The target is a bacterial DUF4304 domain-containing protein. Its site combines an exposed strand edge, nearby hydrophobic and acidic side chains, and a helical stretch bearing several arginines.

Target sequence: MQTNSMLELARETRKKIRGVFRERVDTIAGYDFVDEPNHQMFKLNFAAYNYSWVQFNYENDFFEIYVFFNSDEGLLLSKENSRYSEISDWDSYLKEIMTKIESHIPEKYLKAKGWR

The starting design is a 94-residue minibinder: DLIEELIYIPPPSKDPEINEKFSNIVHAKQKDLLKKFREVAKKHKAKLERARVIILEDNSVIFSFLVNSEEVIKKIKELIYEYIKEVLEELKAQ

Predicted starting complex, target first:
């Protein structure tokens, strides 16, 4: 069964993120859905560690993962030109992303909030 | 100049399956709704930017838009509530 809408694919992606991050992320919001034959798009946004804002962008099989700390400029955590369909193990991939996000958070903050 | 409006619609039920159907209908009809927002803004010669339908993990919905006219904001809110009424009626028919 193929995914019939970007809402369905976004829900699948949200489940992958929730499954790895668990309580480290707040409510995952989906928006900017486009369901056209030649344009398939969605975005997901959430806070990680109650510290950083994360954006997952999907467009025509490409995806990007940005993290924003205290600026308007995002840090790209995914590899350039990453393709959604080419990731065979989302659990491992997202665990690496989670580790990258955590590495940019001050150790004192992590301990104070009980993440360590 | 531009005013950001966020309109929150809570999930209509305690049953997660009903809430998923609710957000599916909202998603399916959003193109027609967003078109109506643009038409209202054009009619009143107002600027409307970044009209979005945000679907949350619990299947609640946020309508987000940036507009430079309080009159258009009022009309868009009326469109949203009328739209939600229609979605809820369709949901009951399923």
């Amino acid at each position: 069964m193929q995914t019939n809408s970007m809402l369905e694919l976004a829900r699948e992606t949200r489940k992958k993120i929730r499954g790895v991050f668990r309580e480290r992320v707040d409510t995952i919001a989906g928006y900017d859905f486009v369901d056209e034959p030649n344009h398939q798009m969605f975005k997901l946004n959430f806070a990680a560690y109650n510290y950083s804002w994360v954006q997952f962008n999907y467009e025509n099989d490409f995806f990007e993962i940005y993290v924003f700390f205290n600026s308007d400029e995002g840090l790209l955590l995914s590899k350039e030109n990453s393709r959604y369909s080419e990731i065979s193990d989302w659990d491992s991939y997202l665990k690496e992303i989670m580790t990258k996000i955590e590495s940019h958070i001050p150790e004192k903050y992590l301990k104070a909030k009980g993440w360590r | 100049d531009l005013i950001e409006e966020l309109i929150y619609i809570p999930p209509p039920s305690k049953d997660p399956e009903i809430n998923e159907k609710f957000s599916n209908i909202v998603h399916a009809k959003q193109k027609d709704l967003l078109k109506k927002f643009r038409e209202v803004a054009k009619k009143h010669k107002a600027k409307l930017e970044r009209a979005r339908v945000i679907i949350l993990e619990d299947n609640s919905v946020i309508f987000s838009f940036l507009v430079n006219s309080e009159e258009v904001i009022k009309k868009i809110k009326e469109l949203i509530y009328e739209y939600i009424k229609e979605v809820l009626e369709e949901l009951k028919a399923q």

All structures and outcomes here come from computation, not measurement.

The binder's first helix presents E20, S23 and N24 to target R11, H27 to target L7, F33 and D35, and K31 to target E36. Its second strand, including R52 and I54 to L56, runs along the target's strand edge and leads into a loop carrying E57. Each step changes binder residues in the baseline, the best design so far.

## Step 1: positions 27 and 57

Against the target, H27→G/E57→D makes for a much worse predicted binder. Glycine gives up histidine's packing against target F33 and its hydrogen bond to target D35, and only grazes target L7. The shorter D57 keeps the salt bridge to target R18 but no longer rests against target R14. Either change could be responsible.

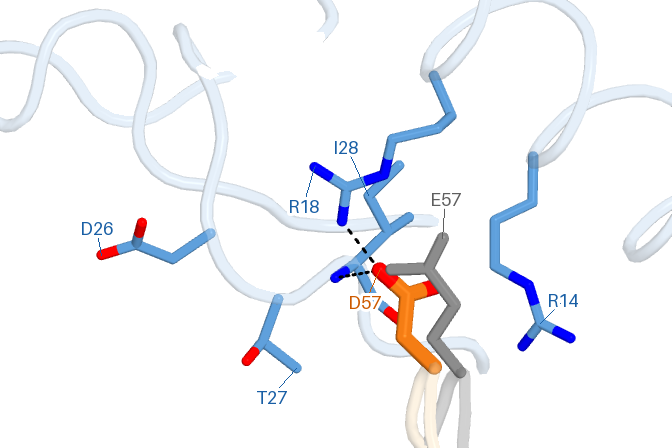
E57→D, with the old side chain in gray, the new one in orange, and target residues including R14, R18 and I28 in blue. The close-ups each come from a single predicted structure, whose polar contacts are dashed; some don't hold up in repeat predictions, and the text doesn't count them.

## Step 2: positions 55 and 57

For I55→A/E57→W, the prediction is a large loss of affinity. No reliable pose emerges, so we can only reason from the old contacts. Alanine would shed much of I55's packing against target L7 and F33, and tryptophan cannot replace E57's salt bridge to target R18.

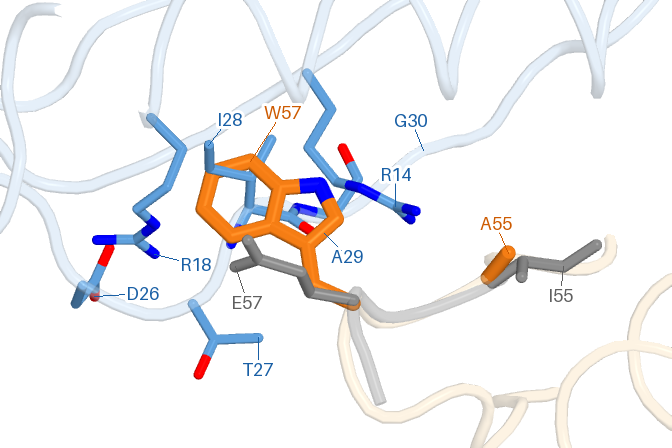
I55→A/E57→W, laid onto the baseline pose near target R14, R18 and G30.

## Step 3: positions 27 and 57

Once H27→R/E57→R is made, the modelled interaction is severely undermined, and the binder's placement becomes uncertain. Arginine at 57 would bring positive charge toward target R14 and R18, while arginine at 27 removes the ring that lay against target L7 and F33.

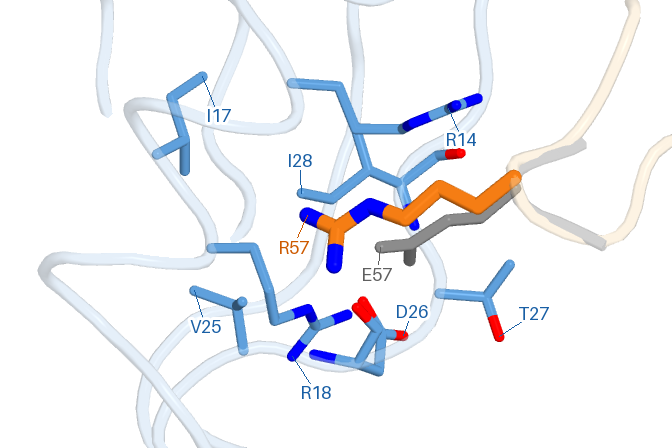
E57→R, overlaid on the baseline pose beside target R14, R18 and D26.

## Step 4: positions 20 and 57

E20→Q/E57→Q is expected to make a far weaker binder, with no dependable pose. Glutamine is about the size of glutamate but neutral, which points to the salt bridges as the likely loss: E20 paired with target R11, and E57 with target R18.

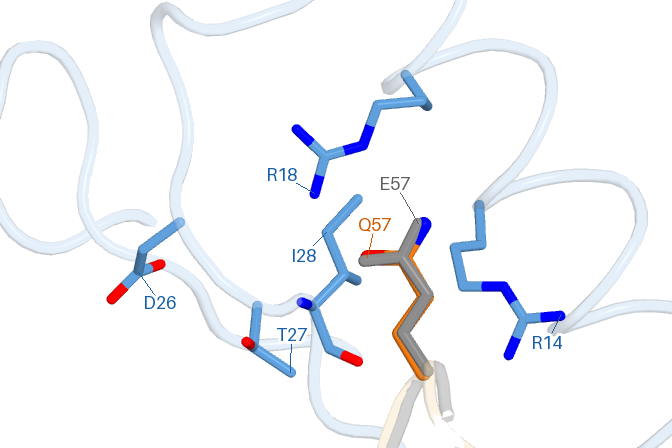
E57→Q, placed in the baseline pose near target R14, R18 and I28.

## Step 5: positions 55 and 57

The predicted outcome of I55→F/E57→N is a steep drop in affinity. The new contacts are uncertain. Asparagine lacks the charge to pair with target R18, and phenylalanine may be too bulky for the space I55 fills beside target L7 and F33.

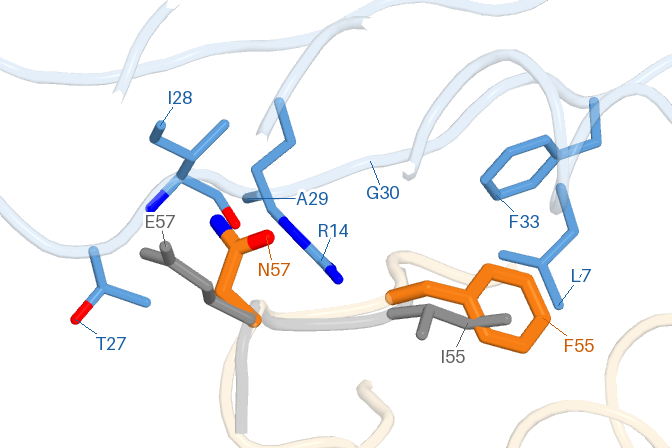
I55→F/E57→N, laid onto the baseline pose by target L7, R14 and F33.

## Step 6: positions 27 and 67

With H27→Y/V67→T in place, the computed interaction is strengthened, and both changes enter the baseline. Like histidine, Y27 packs against target L7 and F33 and hydrogen-bonds to target D35, but its larger ring may fill the spot better. E57 gains packing with target I28, while E20 loses a backbone hydrogen bond to target R11. Position 67, in the third strand, has no lasting target contact, though it could share the credit.

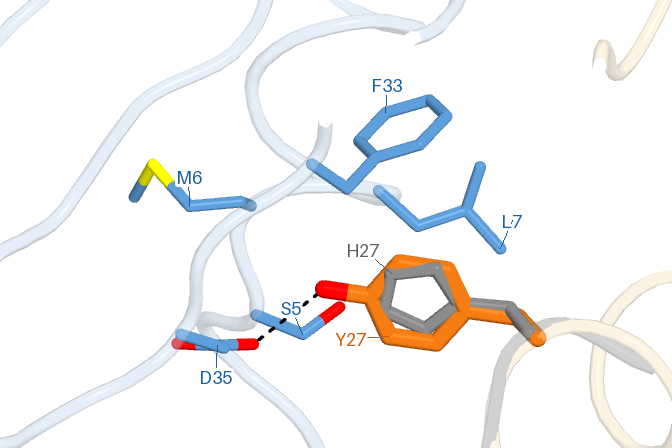
H27→Y among target L7, F33 and D35.

## Step 7: positions 20 and 27

E20→N/Y27→Q makes for a much poorer predicted binder. N20 still touches target R11 and gains a backbone hydrogen bond to it, but the salt bridge is gone. Q27 reaches target L7 and F33 yet misses the bond to target D35. Simply staying in contact appears not to be enough.

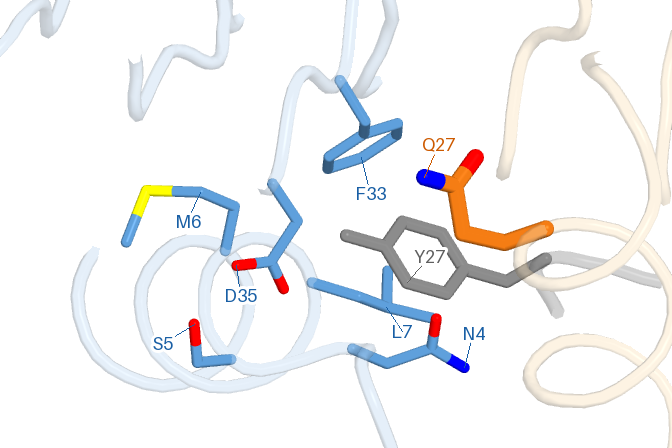
Y27→Q beside target L7, F33 and D35.

## Step 8: positions 55 and 56

For I55→M/L56→M, predicted affinity is about unchanged, so the baseline stays. M55 preserves the packing with target L7 and F33 and the backbone bond to target G30. M56 lies against target T27 and A29 and adds a backbone hydrogen bond to target R14, while binder N59 loses its bond to target R11. The strand seems to accommodate these flexible hydrophobic side chains.

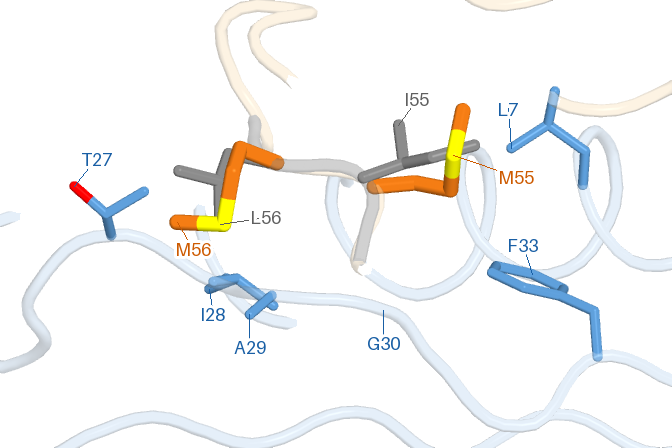
I55→M/L56→M with target L7, T27, A29 and F33.

## Step 9: positions 52 and 57

After R52→H/E57→F, the modelled interaction is greatly weakened and has no trustworthy geometry. R52 had packed against target Y31 and paired with target D32, while E57 paired with target R18. Losing a salt bridge at each end of the strand is a plausible cause.

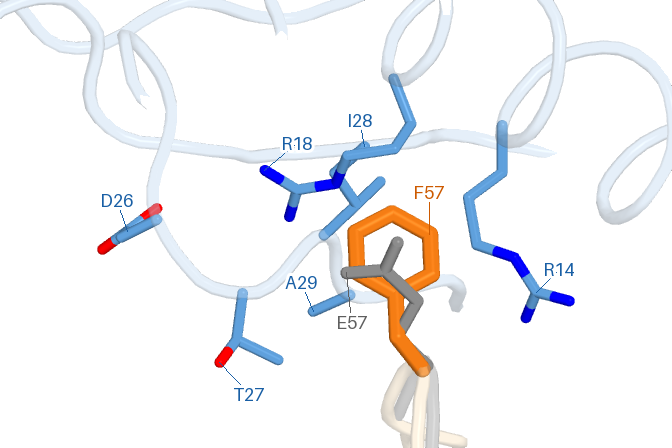
E57→F, overlaid on the baseline pose near target R14, R18 and I28.

## Step 10: positions 55 and 56

I55→D/L56→Q is predicted to give a far worse binder. D55 does form new salt bridges with target R11 and R14, but it still sits against target L7 and F33, where shielding a charge from water is probably costly. Q56 only brushes the target, and Y27 loses its hydrogen bond to target D35. Extra salt bridges do not guarantee a better design.

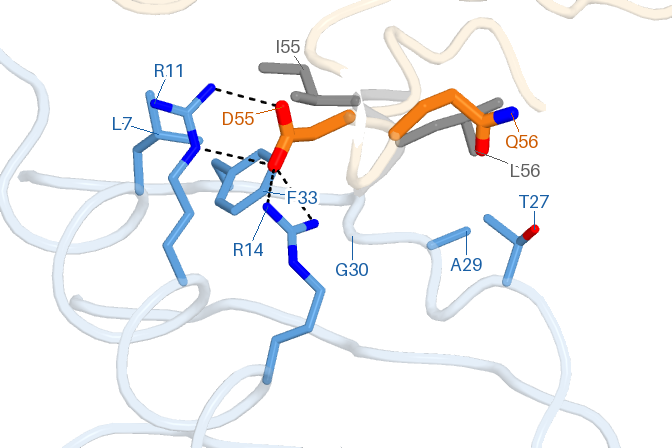
I55→D/L56→Q among target L7, R11, R14, A29 and F33.

## Step 11: positions 70 and 83

For E70→P/Y83→F, the prediction is a gain of affinity, and both changes are carried forward. They sit in the second helix, without steady target contact before or after. The contacts do not explain this gain, though an effect on the binder's own fold is possible.

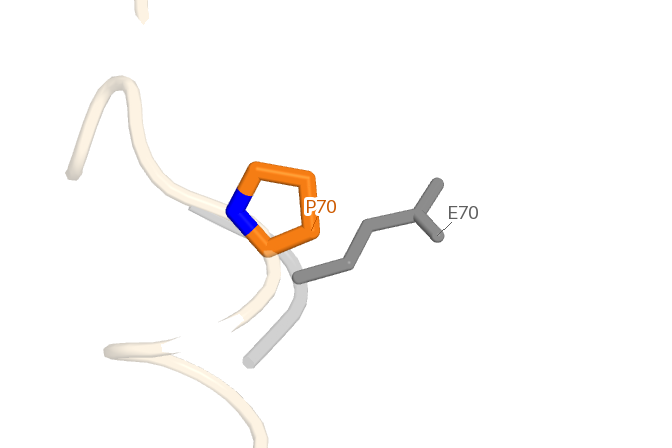
E70→P, with no target residue near enough to draw.

## Step 12: positions 55 and 84

Once I55→L/I84→H is made, the computed interaction is stronger, giving a new baseline. L55 keeps the backbone bond to target G30 and the packing with target F33, but leaves target L7. Binder S23 and N59 lose hydrogen bonds to target R11, and position 84, in the second helix, has no persistent target contact. These contacts offer no clear reason for the gain, and neither change can be credited alone.

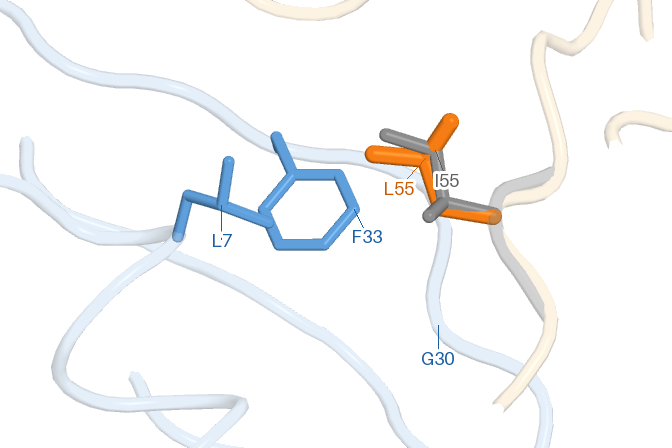
I55→L beside target L7, G30 and F33.

## Step 13: positions 27 and 55

Y27→K/L55→V makes for a much weaker predicted binder that cannot be placed reliably. Lysine might in principle pair with target D35, but it lacks tyrosine's flat surface for target L7 and F33. The shorter valine may also struggle to reach target F33.

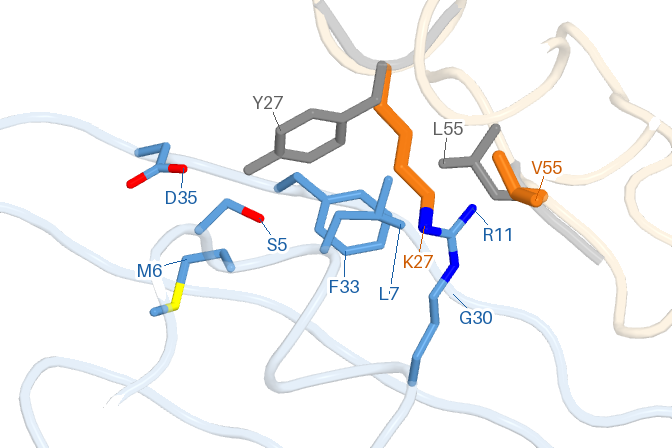
Y27→K/L55→V, laid onto the baseline pose near target L7, F33 and D35.

## Step 14: positions 27 and 53

The expected result of Y27→N/V53→N is a large loss of affinity, with the pose left uncertain. Asparagine is probably too small to cover target L7 and F33 as tyrosine did. V53 only skimmed target G30 and Y31, so any harm from that change may come through the binder's own strand.

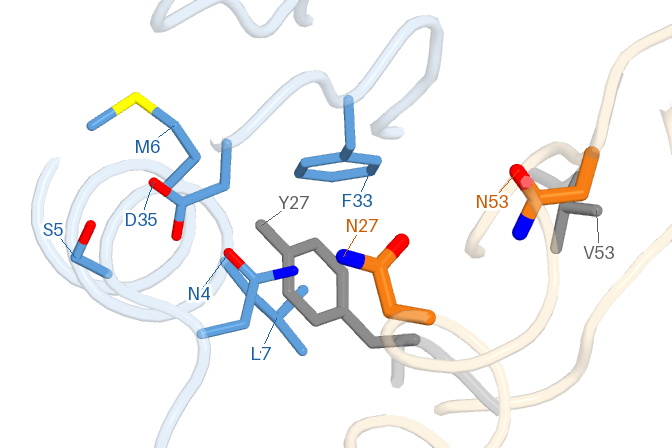
The Y27→N/V53→N variant near target L7, F33 and D35.

## Step 15: positions 54 and 56

With I54→T/L56→N, the modelled interaction is roughly preserved, and the baseline is kept. Position 54 shifts its packing from target Y31 to target A29, while N56 keeps target T27 and lets go of target A29. Neighboring strand residues point in opposite directions, so these two face away from L55's hydrophobic patch, which may explain their tolerance of polar side chains.

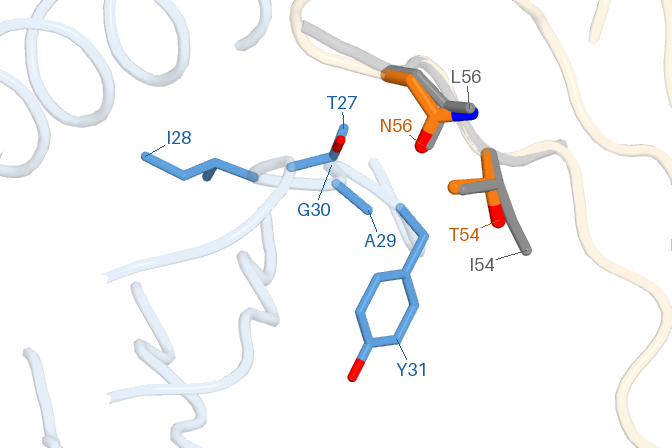
I54→T/L56→N along target T27, A29 and Y31.

## Step 16: positions 24 and 27

N24→V/Y27→V yields a far worse predicted binder. Valine's side chain cannot hydrogen-bond, so position 24 loses its bond to target R11 and position 27 its bond to target D35, with V27 packing only against target F33. E20's salt bridge and E57's backbone pairing with target I28 also disappear, and new hydrogen bonds from binder Q30 and N59 apparently fail to compensate.

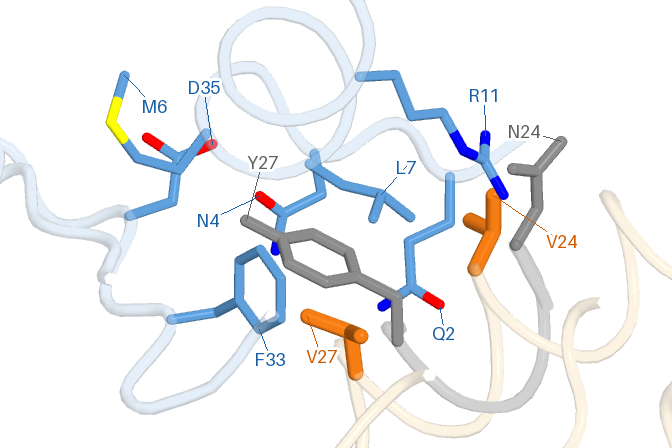
N24→V/Y27→V with target L7, R11, F33 and D35.

## Step 17: positions 27 and 57

For Y27→T/E57→Q, computed affinity falls sharply and no convincing pose emerges. The likely costs are the ring that covered target L7 and F33 and the negative charge that met target R18.

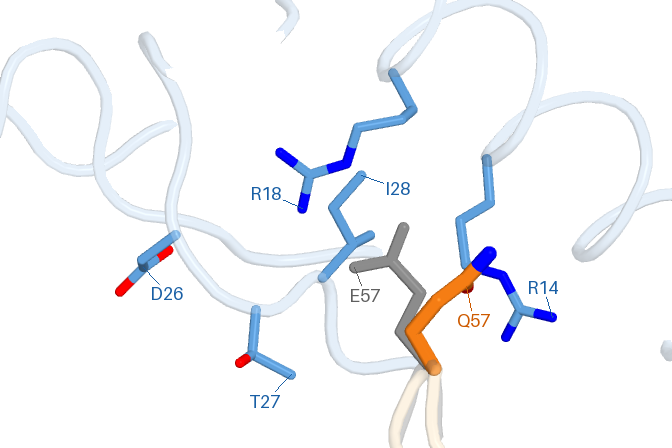
E57→Q, overlaid on the baseline pose by target R14, R18 and I28.

## Step 18: positions 31 and 57

Once K31→R/E57→Q is made, the predicted interaction is badly undermined, leaving the geometry in doubt. Arginine retains the positive charge that paired K31 with target E36, so suspicion falls on neutralizing E57 beside target R18, although that change is not tested alone.

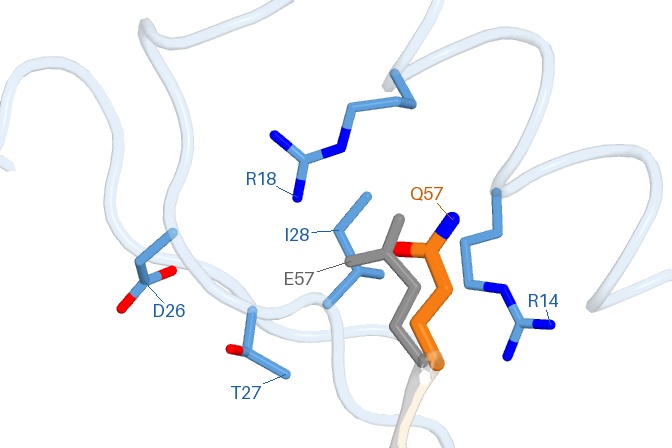
E57→Q, set in the baseline pose among target R14, R18, T27 and I28.

## Step 19: positions 20 and 52

E20→W/R52→K is expected to make a much worse binder, again without a reliable placement. Tryptophan replaces the acid facing target R11 with a bulky neutral ring. Lysine keeps R52's charge, but may not reproduce its contacts with target Y31 and D32.

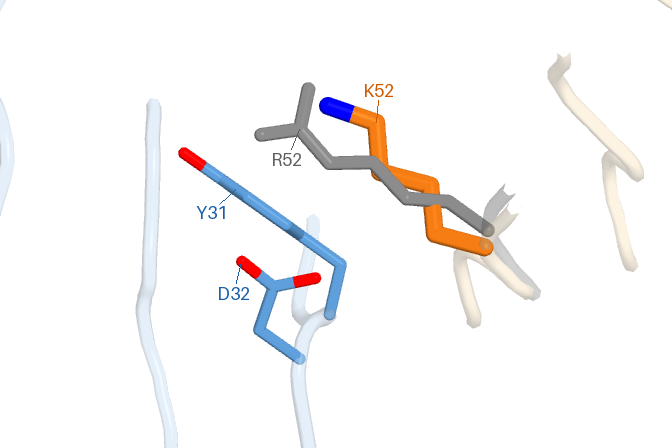
R52→K, laid onto the baseline pose beside target Y31 and D32.

## What this target wants

The best design is the baseline from step 12, carrying H27→Y/I55→L/V67→T/E70→P/Y83→F/I84→H. It is predicted to bind far better than the start, with a confidently modelled interface.

Final sequence: DLIEELIYIPPPSKDPEINEKFSNIVYAKQKDLLKKFREVAKKHKAKLERARVILLEDNSVIFSFLTNSPEVIKKIKELIYEFHKEVLEELKAQ

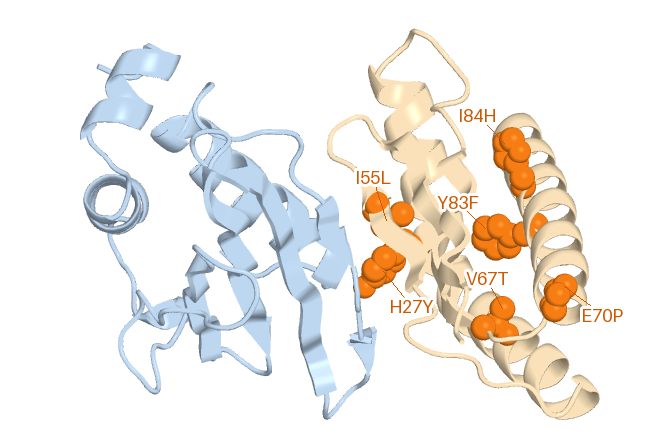
The final complex, with the target in pale blue, the binder in pale orange, and side chains that differ from the start as orange spheres.

The predictions favor acidic side chains facing the target's arginines: E57 for target R18, and E20, alongside the polar N24, for target R11. Every variant replacing either glutamate fares far worse, though each carries a second change. At binder position 27 they favor a ring that can also hydrogen-bond, with tyrosine covering target L7 and F33 while reaching target D35.

Along the strand edge, the favored designs pair the backbones of binder residues 55 and 57 with target G30 and I28. Position 55 suits leucine, isoleucine or methionine against target F33, while positions 54 and 56 can accept small polar residues. Binder K31 and R52 retain salt bridges to target E36 and D32, although their individual worth is untested.

The predictions argue against removing those glutamates, giving up the ring at 27, or putting a charge into the hydrophobic contact at 55. They also reward looking beyond the interface, since one gain comes entirely from positions with no steady target contact.